A proline on one of the target's strands, flanked by a threonine and a leucine, lies in the middle of the site this binder covers. The target is a RelE/ParE family toxin of a type II toxin-antitoxin system, from an unclassified Adlercreutzia, and the binder is a helical minibinder of 76 residues. Every structure and outcome here is a computed prediction, untested by experiment.

Target sequence: MRPREVLLLDDAIADLRDIRQHIYEVSRSRTVADKYLKRLRYGLRHLDYTAEACPRYRREDGGETPYRFTPLGHYIAFFIVEDDVVKVDRILHSRRDFGRALGGSGLGYN

Starting binder: SLAKIVAMFLAQAIKEGTSVEQIVPVIAPNEDALKVVYEEGPELEKLVNKKLNKKQRKKLKKVMKKLKKEAKKALQ

This is the structural model for those sequences.
Amino acid sequence: MRPREVLLLDDAIADLRDIRQHIYEVSRSRTVADKYLKRLRYGLRHLDYTAEACPRYRREDGGETPYRFTPLGHYIAFFIVEDDVVKVDRILHSRRDFGRALGGSGLGYN
Amino acid sequence: SLAKIVAMFLAQAIKEGTSVEQIVPVIAPNEDALKVVYEEGPELEKLVNKKLNKKQRKKLKKVMKKLKKEAKKALQ
């Protein structure tokens, strides 16, 4: 089995930028923020072999989505698996309304 | 909380029938998730078990045992 390429789509790139800014604001340290982002990017690279082992994301009402998800630090990465590529679409905090953020009905916390 | 994210992941992966051998490698490289497993294992197991049947709970025990091993190795 060969690895898939892991691609960050524009929204995921923006999410990472926002996460970096948030960590910077909390820690007051560029070093802490940059180190945290390196850890997140390292975790995303492992999707090259593991993406299909990640569970599918379903809306609270049971509706299907094209997404799978994985924990990524204190966030959740939402991605779509294709033949040769993993397209990472969003990287969201666990408290976010994933339905609204992913363009569907809102989800409450379980 | 990170424990909630890890619990959601494990519950859904187990419900989908994903093997222990496939689940462990997803979590093991995530040092933050491994710390949750190592430090909060019993509480994490309680959260996941609420969503699982008896057979699935046995599978979770196997996953947790292997993840604890990985956490111990990574945190040395």

That proline is the target's P71. Around it are F69 and T70 on the same strand, a loop carrying C54, P55 and R56, another carrying G73 and H74, and helical residues including R39, H46, T50 and A53. The binder meets them with its first two helices, nearby loops and the start of its third helix. All substitutions are in the binder, and each variant is built on the best design so far and compared with it.

Is the interaction with the target likely to be reinforced by T18V?

Result: No, likely undermined. The binder's T18, in the loop after the first helix, rests against the target's A53, and valine does the same. The contacts don't explain the loss, though a partly exposed loop may prefer threonine's hydroxyl to a methyl group. T18 stays.

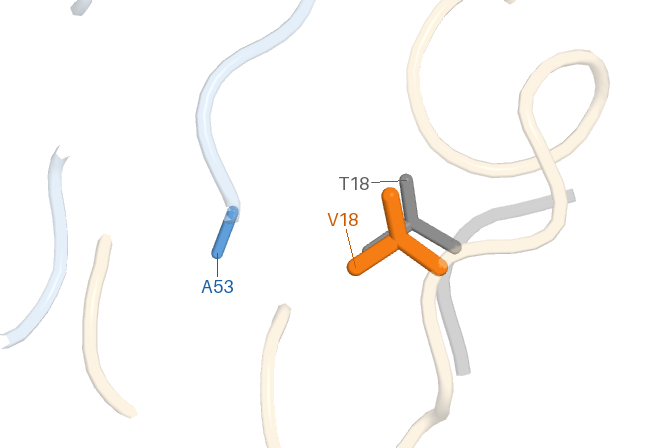
T18V beside the target's A53, with the old side chain in gray, the new one in orange and target residues in blue. The close-ups each come from a single predicted structure, whose polar contacts are dashed; the text follows the consensus of the predictions, so the two can differ.

What is the expected affinity change for the D32L variant?

Result: A decrease. D32, early in the binder's third helix, forms a salt bridge with the target's R39 and lies against G73. Leucine touches both but cannot pair with arginine's positive charge, which probably accounts for the drop. The aspartate is kept.

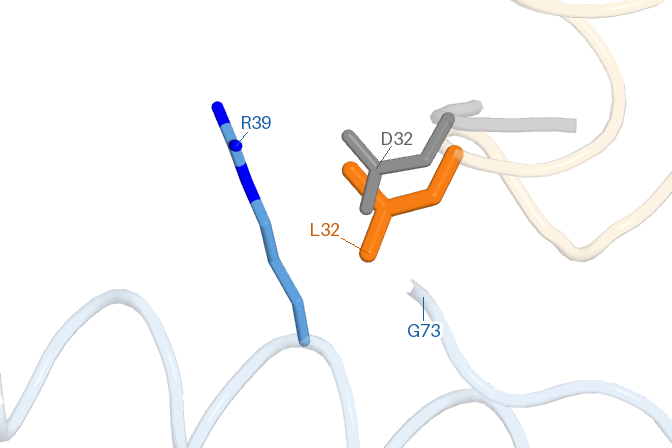
D32L with the target's R39 and G73.

What's the predicted effect of A13P with K51A on binding?

Result: Negative, strongly so. The binder's A13, in the first helix, sits against the target's P55, whereas proline only grazes A53. The binder shifts, and its L2, I5 and F9 lose the target's H74, P71 and C54, respectively. Position 51, in the third helix, makes no lasting contact either way. A proline disrupting the helix is the likelier culprit, but the two changes are not tested apart. Both are dropped.

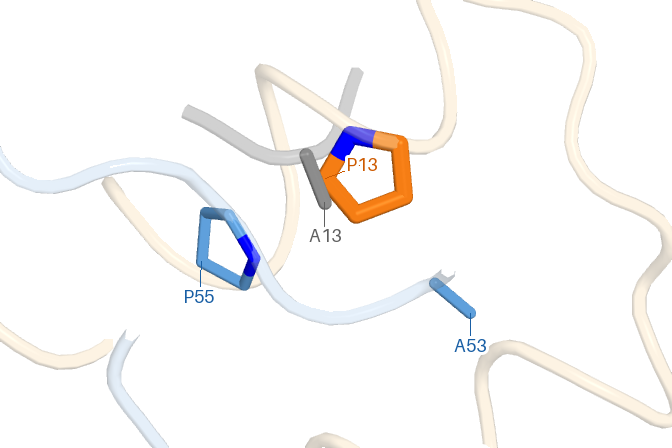
A13P with the target's A53 and P55.

Would A13L with N30K tighten or loosen the modelled grip on the target?

Result: Loosen it, by a lot. Beforehand, the binder's A13 meets the target's P55, and N30, in the loop after the second helix, hydrogen bonds to the backbone of the target's P71. Afterwards the binder cannot be placed reliably. Both new side chains are larger and might crowd a close fit, but neither can be singled out, and neither is kept.

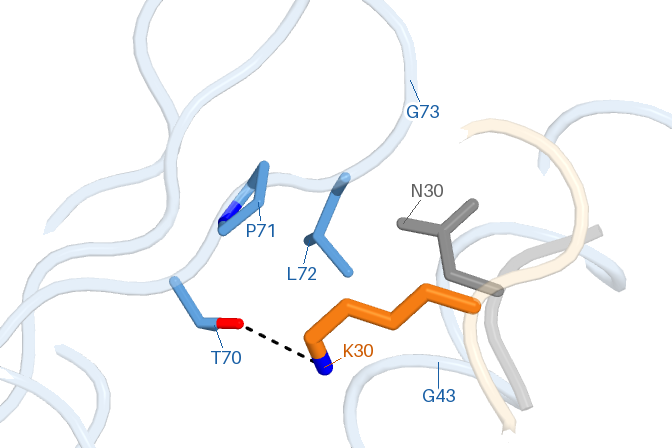
N30K near the target's G43, T70, P71, L72 and G73.

Does L2Y with M8I make this a better binder in the predictions?

Result: No, a much worse one. In the binder's first helix, L2 leans on the target's H74 and M8 on its F69. The variant has no dependable binding position, so its contacts are unknown. Tyrosine's bulk or isoleucine's stiffer, branched shape could be responsible. The starting design stands.

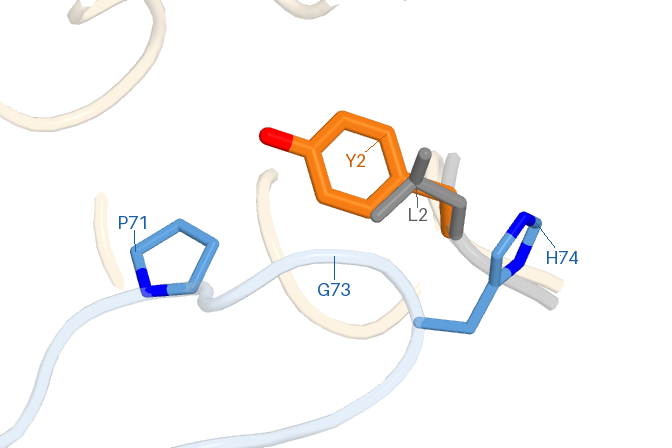
L2Y near the target's P71, G73 and H74, with the variant laid onto the earlier design's pose.

Is V26Y likely to reinforce the interaction?

Result: No, it is likely to undermine it badly. V26, on the binder's second helix, nestles against the target's T50 and C54. With tyrosine, the prediction settles on no convincing arrangement, suggesting that a space suited to valine cannot take an aromatic ring. Valine remains.

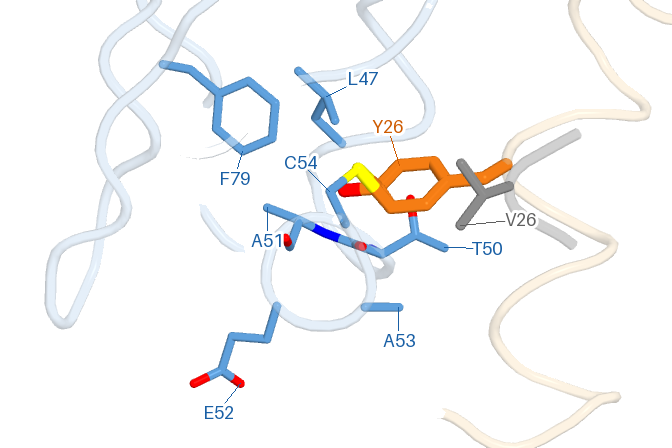
V26Y amid the target's L47, T50, A51, E52, A53, C54 and F79.

What affinity change is expected from F9L?

Result: A large decrease. From the first helix, the binder's F9 spans the target's C54, P55, F69, T70 and P71. Leucine no longer reaches C54 or T70. Nearby, the binder's I5 loses the target's P71, and its V26 trades T50 for A53. Hydrophobicity alone seems insufficient here, and the broad, flat ring is retained.

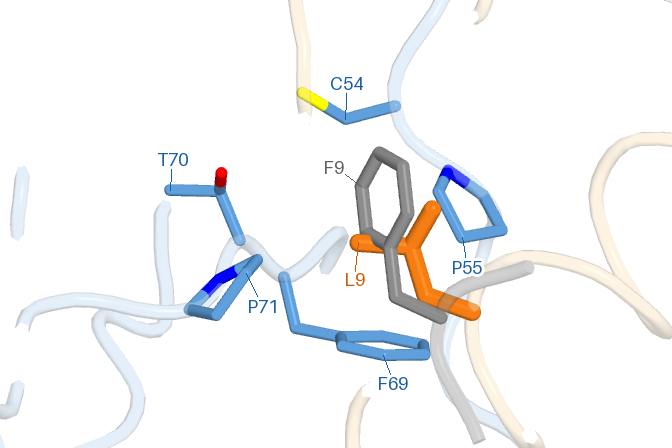
F9L among the target's C54, P55, F69, T70 and P71.

What's the predicted effect on binding of F9L together with P29A?

Result: Negative. Leucine again gives up the target's C54 and T70, while the binder's I5 moves from the target's P71 to F98. Position 29, in the binder's second helix, touches the target's H46 as either proline or alanine. The loss is milder than with F9L alone, hinting that replacing this proline helps, but neither change is carried forward.

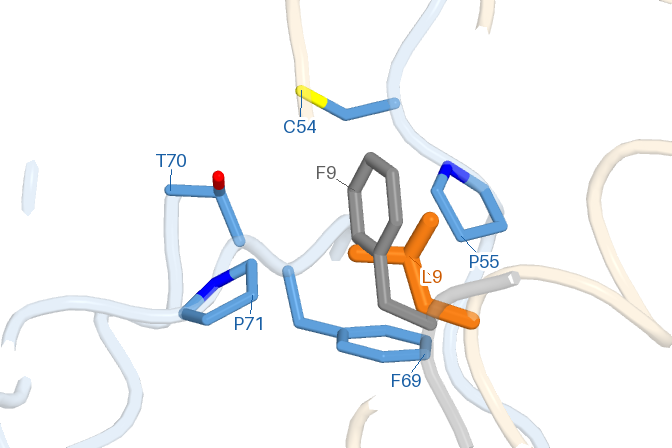
F9L, from the variant that also carries P29A, with the target's C54, P55, F69, T70 and P71.

Would L2P with L60N be expected to tighten or loosen the grip?

Result: Tighten it. Proline at binder position 2 keeps leucine's contact with the target's H74, and the binder's I5 now reaches H74 too. Proline is generally comfortable at the start of a helix and may help seat this end. Position 60, in the fourth helix, has no regular contact with the target before or after, and the credit cannot be divided. Both substitutions enter the best design so far.

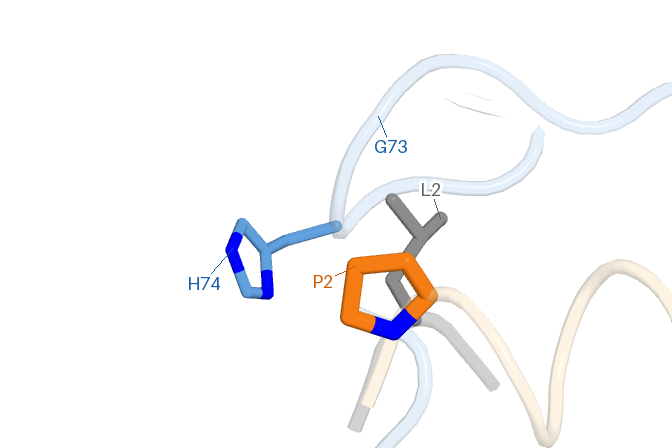
L2P beside the target's G73 and H74.

Does E16N make for a better predicted binder?

Result: No, a far worse one. E16, late in the binder's first helix, lies against the target's P55 and R56 and hydrogen bonds to the R56 backbone. The shorter, neutral asparagine only brushes them and loses that bond. Glutamate's reach, and perhaps its charge, appear to matter, so it stays.

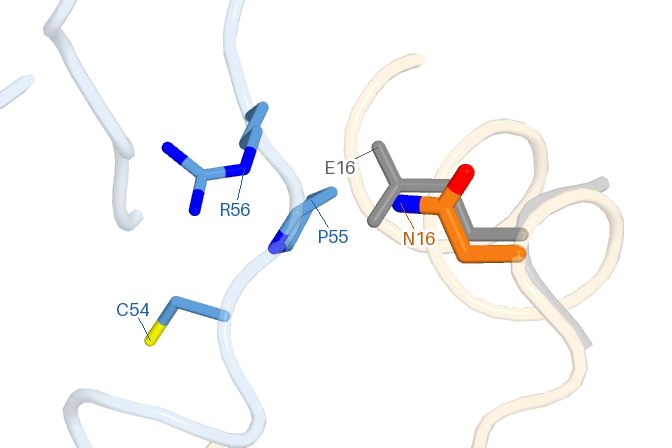
E16N with the target's C54, P55 and R56.

Are V6F and E31A together likely to reinforce the interaction?

Result: No, they are likely to weaken it sharply. Binder position 6, in the first helix, skims the target's P71 as either valine or phenylalanine. E31, in the third helix, lightly touches the target's R39, which alanine does not, and the binder's V26 also loses the target's C54. These small changes hardly explain so large a drop, though added bulk or lost charge could contribute. Both substitutions are discarded.

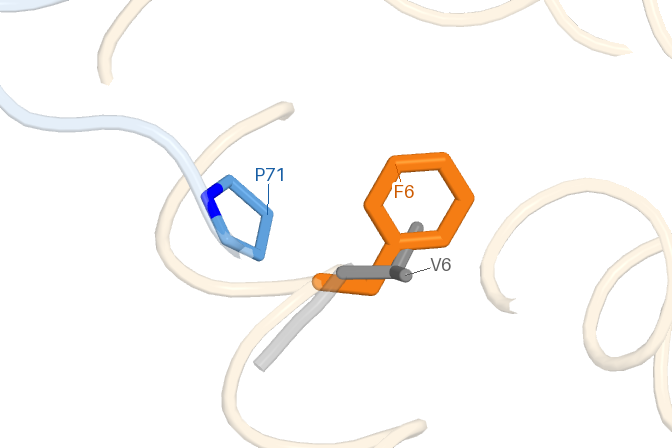
V6F next to the target's P71.

What is the expected affinity change for P29K with E70K?

Result: An increase. Lysine at binder position 29 touches the target's H46, as proline did, and the binder's V6 settles onto the target's P71 while V26 leaves C54. Binder position 70, in the fourth helix, makes no sustained contact in either form. Removing the proline may relax the end of the second helix, in keeping with the hint from P29A, but E70K could contribute too. Both are carried forward.

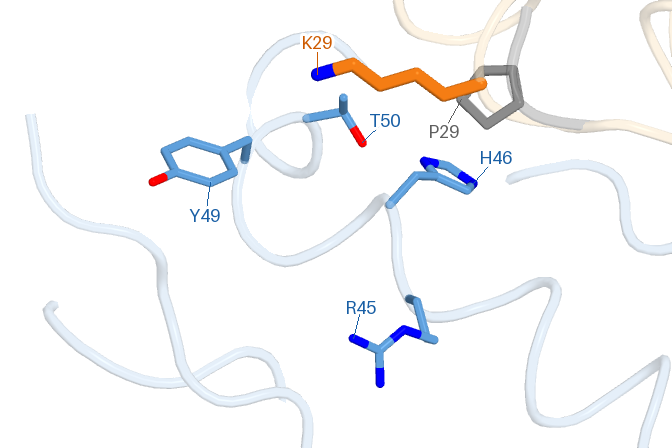
P29K near the target's R45, H46, Y49 and T50.

What's the predicted effect of P25K on binding?

Result: Positive. Neither proline nor lysine at this second-helix position holds a contact with the target, so the benefit is probably indirect. The binder's N30 gains the target's H46 and a hydrogen bond to T70, and its D32 gains a hydrogen bond to the target's G73 backbone. Meanwhile the binder's Q12 and K29 let go of the target's F69 and H46, respectively. Without the proline, the helix may position the following loop better. P25K joins the best design so far.

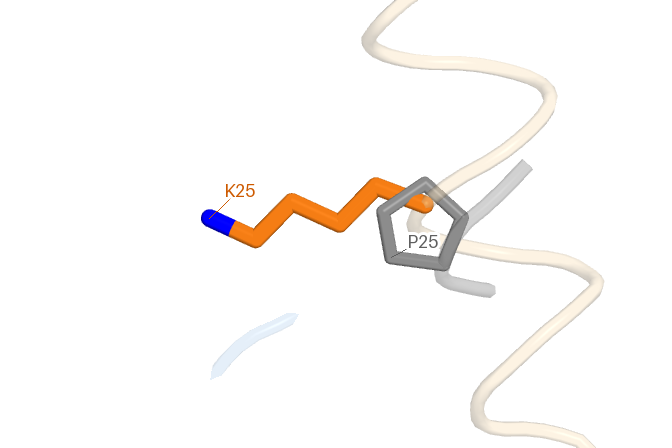
P25K, with no target residue close enough to be drawn.

Would N30R tighten or loosen the predicted grip?

Result: Loosen it considerably. The binder's N30 touches the target's H46 and hydrogen bonds to T70 and the P71 backbone. Arginine keeps the P71 bond and adds one to the G43 backbone, but gives up T70 and leaves H46 to the binder's K29. A long, positive side chain seems a poor fit, as the variant containing N30K also hinted. Asparagine stays.

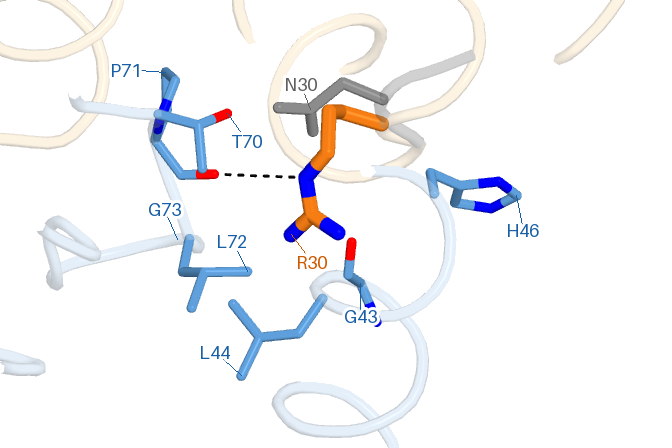
N30R with the target's G43, L44, H46, T70, P71, L72 and G73.

Does N30D with D32L make this a better binder, as modelled?

Result: No, it's about the same. Aspartate at binder position 30 trades asparagine's hydrogen bonds for ones to the backbone of the target's L72 and G73. Leucine at 32 forfeits the salt bridge with the target's R39 and the bond to G73, resting on G73 and H74 instead. Since D32L alone hurt an earlier design, N30D may be compensating, though the background has changed too. The pair is not adopted.

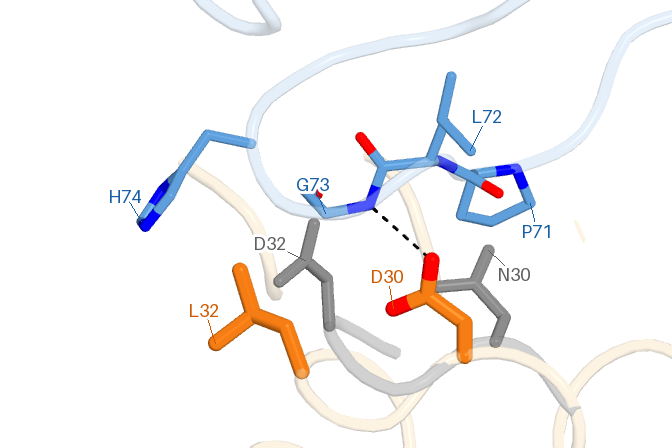
N30D and D32L with the target's P71, L72, G73 and H74, the old binder laid onto the new pose.

Is the interaction likely to be reinforced by F9Y?

Result: No, likely undermined, and severely. Tyrosine at binder position 9 keeps phenylalanine's contacts with the target's C54, P55, F69 and P71 but loses T70. Its hydroxyl may be hard to accommodate in this largely nonpolar space. F9 is kept.

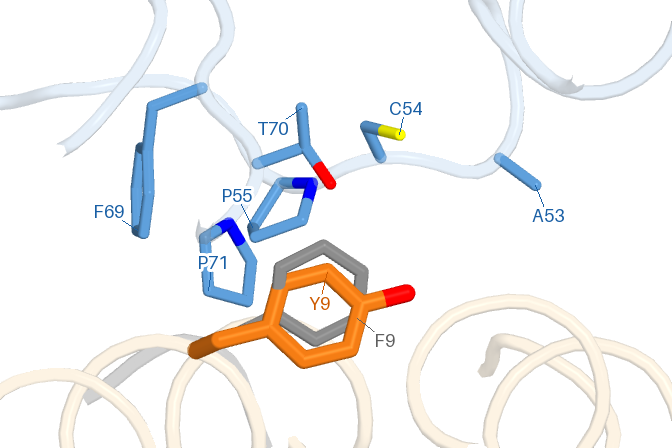
F9Y among the target's A53, C54, P55, F69, T70 and P71.

The best design overall carries L2P, P25K, P29K, L60N and E70K. It is predicted to bind far better than the starting design, and its interface is modelled with confidence.

Final binder: SPAKIVAMFLAQAIKEGTSVEQIVKVIAKNEDALKVVYEEGPELEKLVNKKLNKKQRKKNKKVMKKLKKKAKKALQ

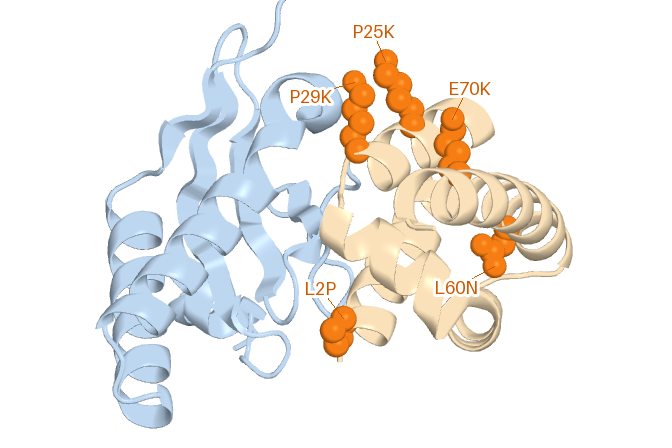
The final complex, with the target in pale blue, the binder in pale orange and side chains that differ from the start as orange spheres.

For this target, the predictions favor a hydrophobic first-helix face centered on phenylalanine at binder position 9, between the target's P55 and P71. The binder's I5, V6 and M8 cover the target's strand alongside it, with compact side chains at 13 and 26 completing the fit. Around that core they favor polar residues: threonine at 18, glutamate at 16 to reach the target's R56 backbone, a short hydrogen-bonding side chain at 30, and aspartate at 32 facing the target's R39.

They argue against leucine or tyrosine at 9, an aromatic ring at 26 and long, positive residues at 30. Proline appears to suit the start of the first helix but not its middle, and the favored design replaces both second-helix prolines with lysine. Of those proline swaps, only the one at 25 is shown to improve predicted binding on its own.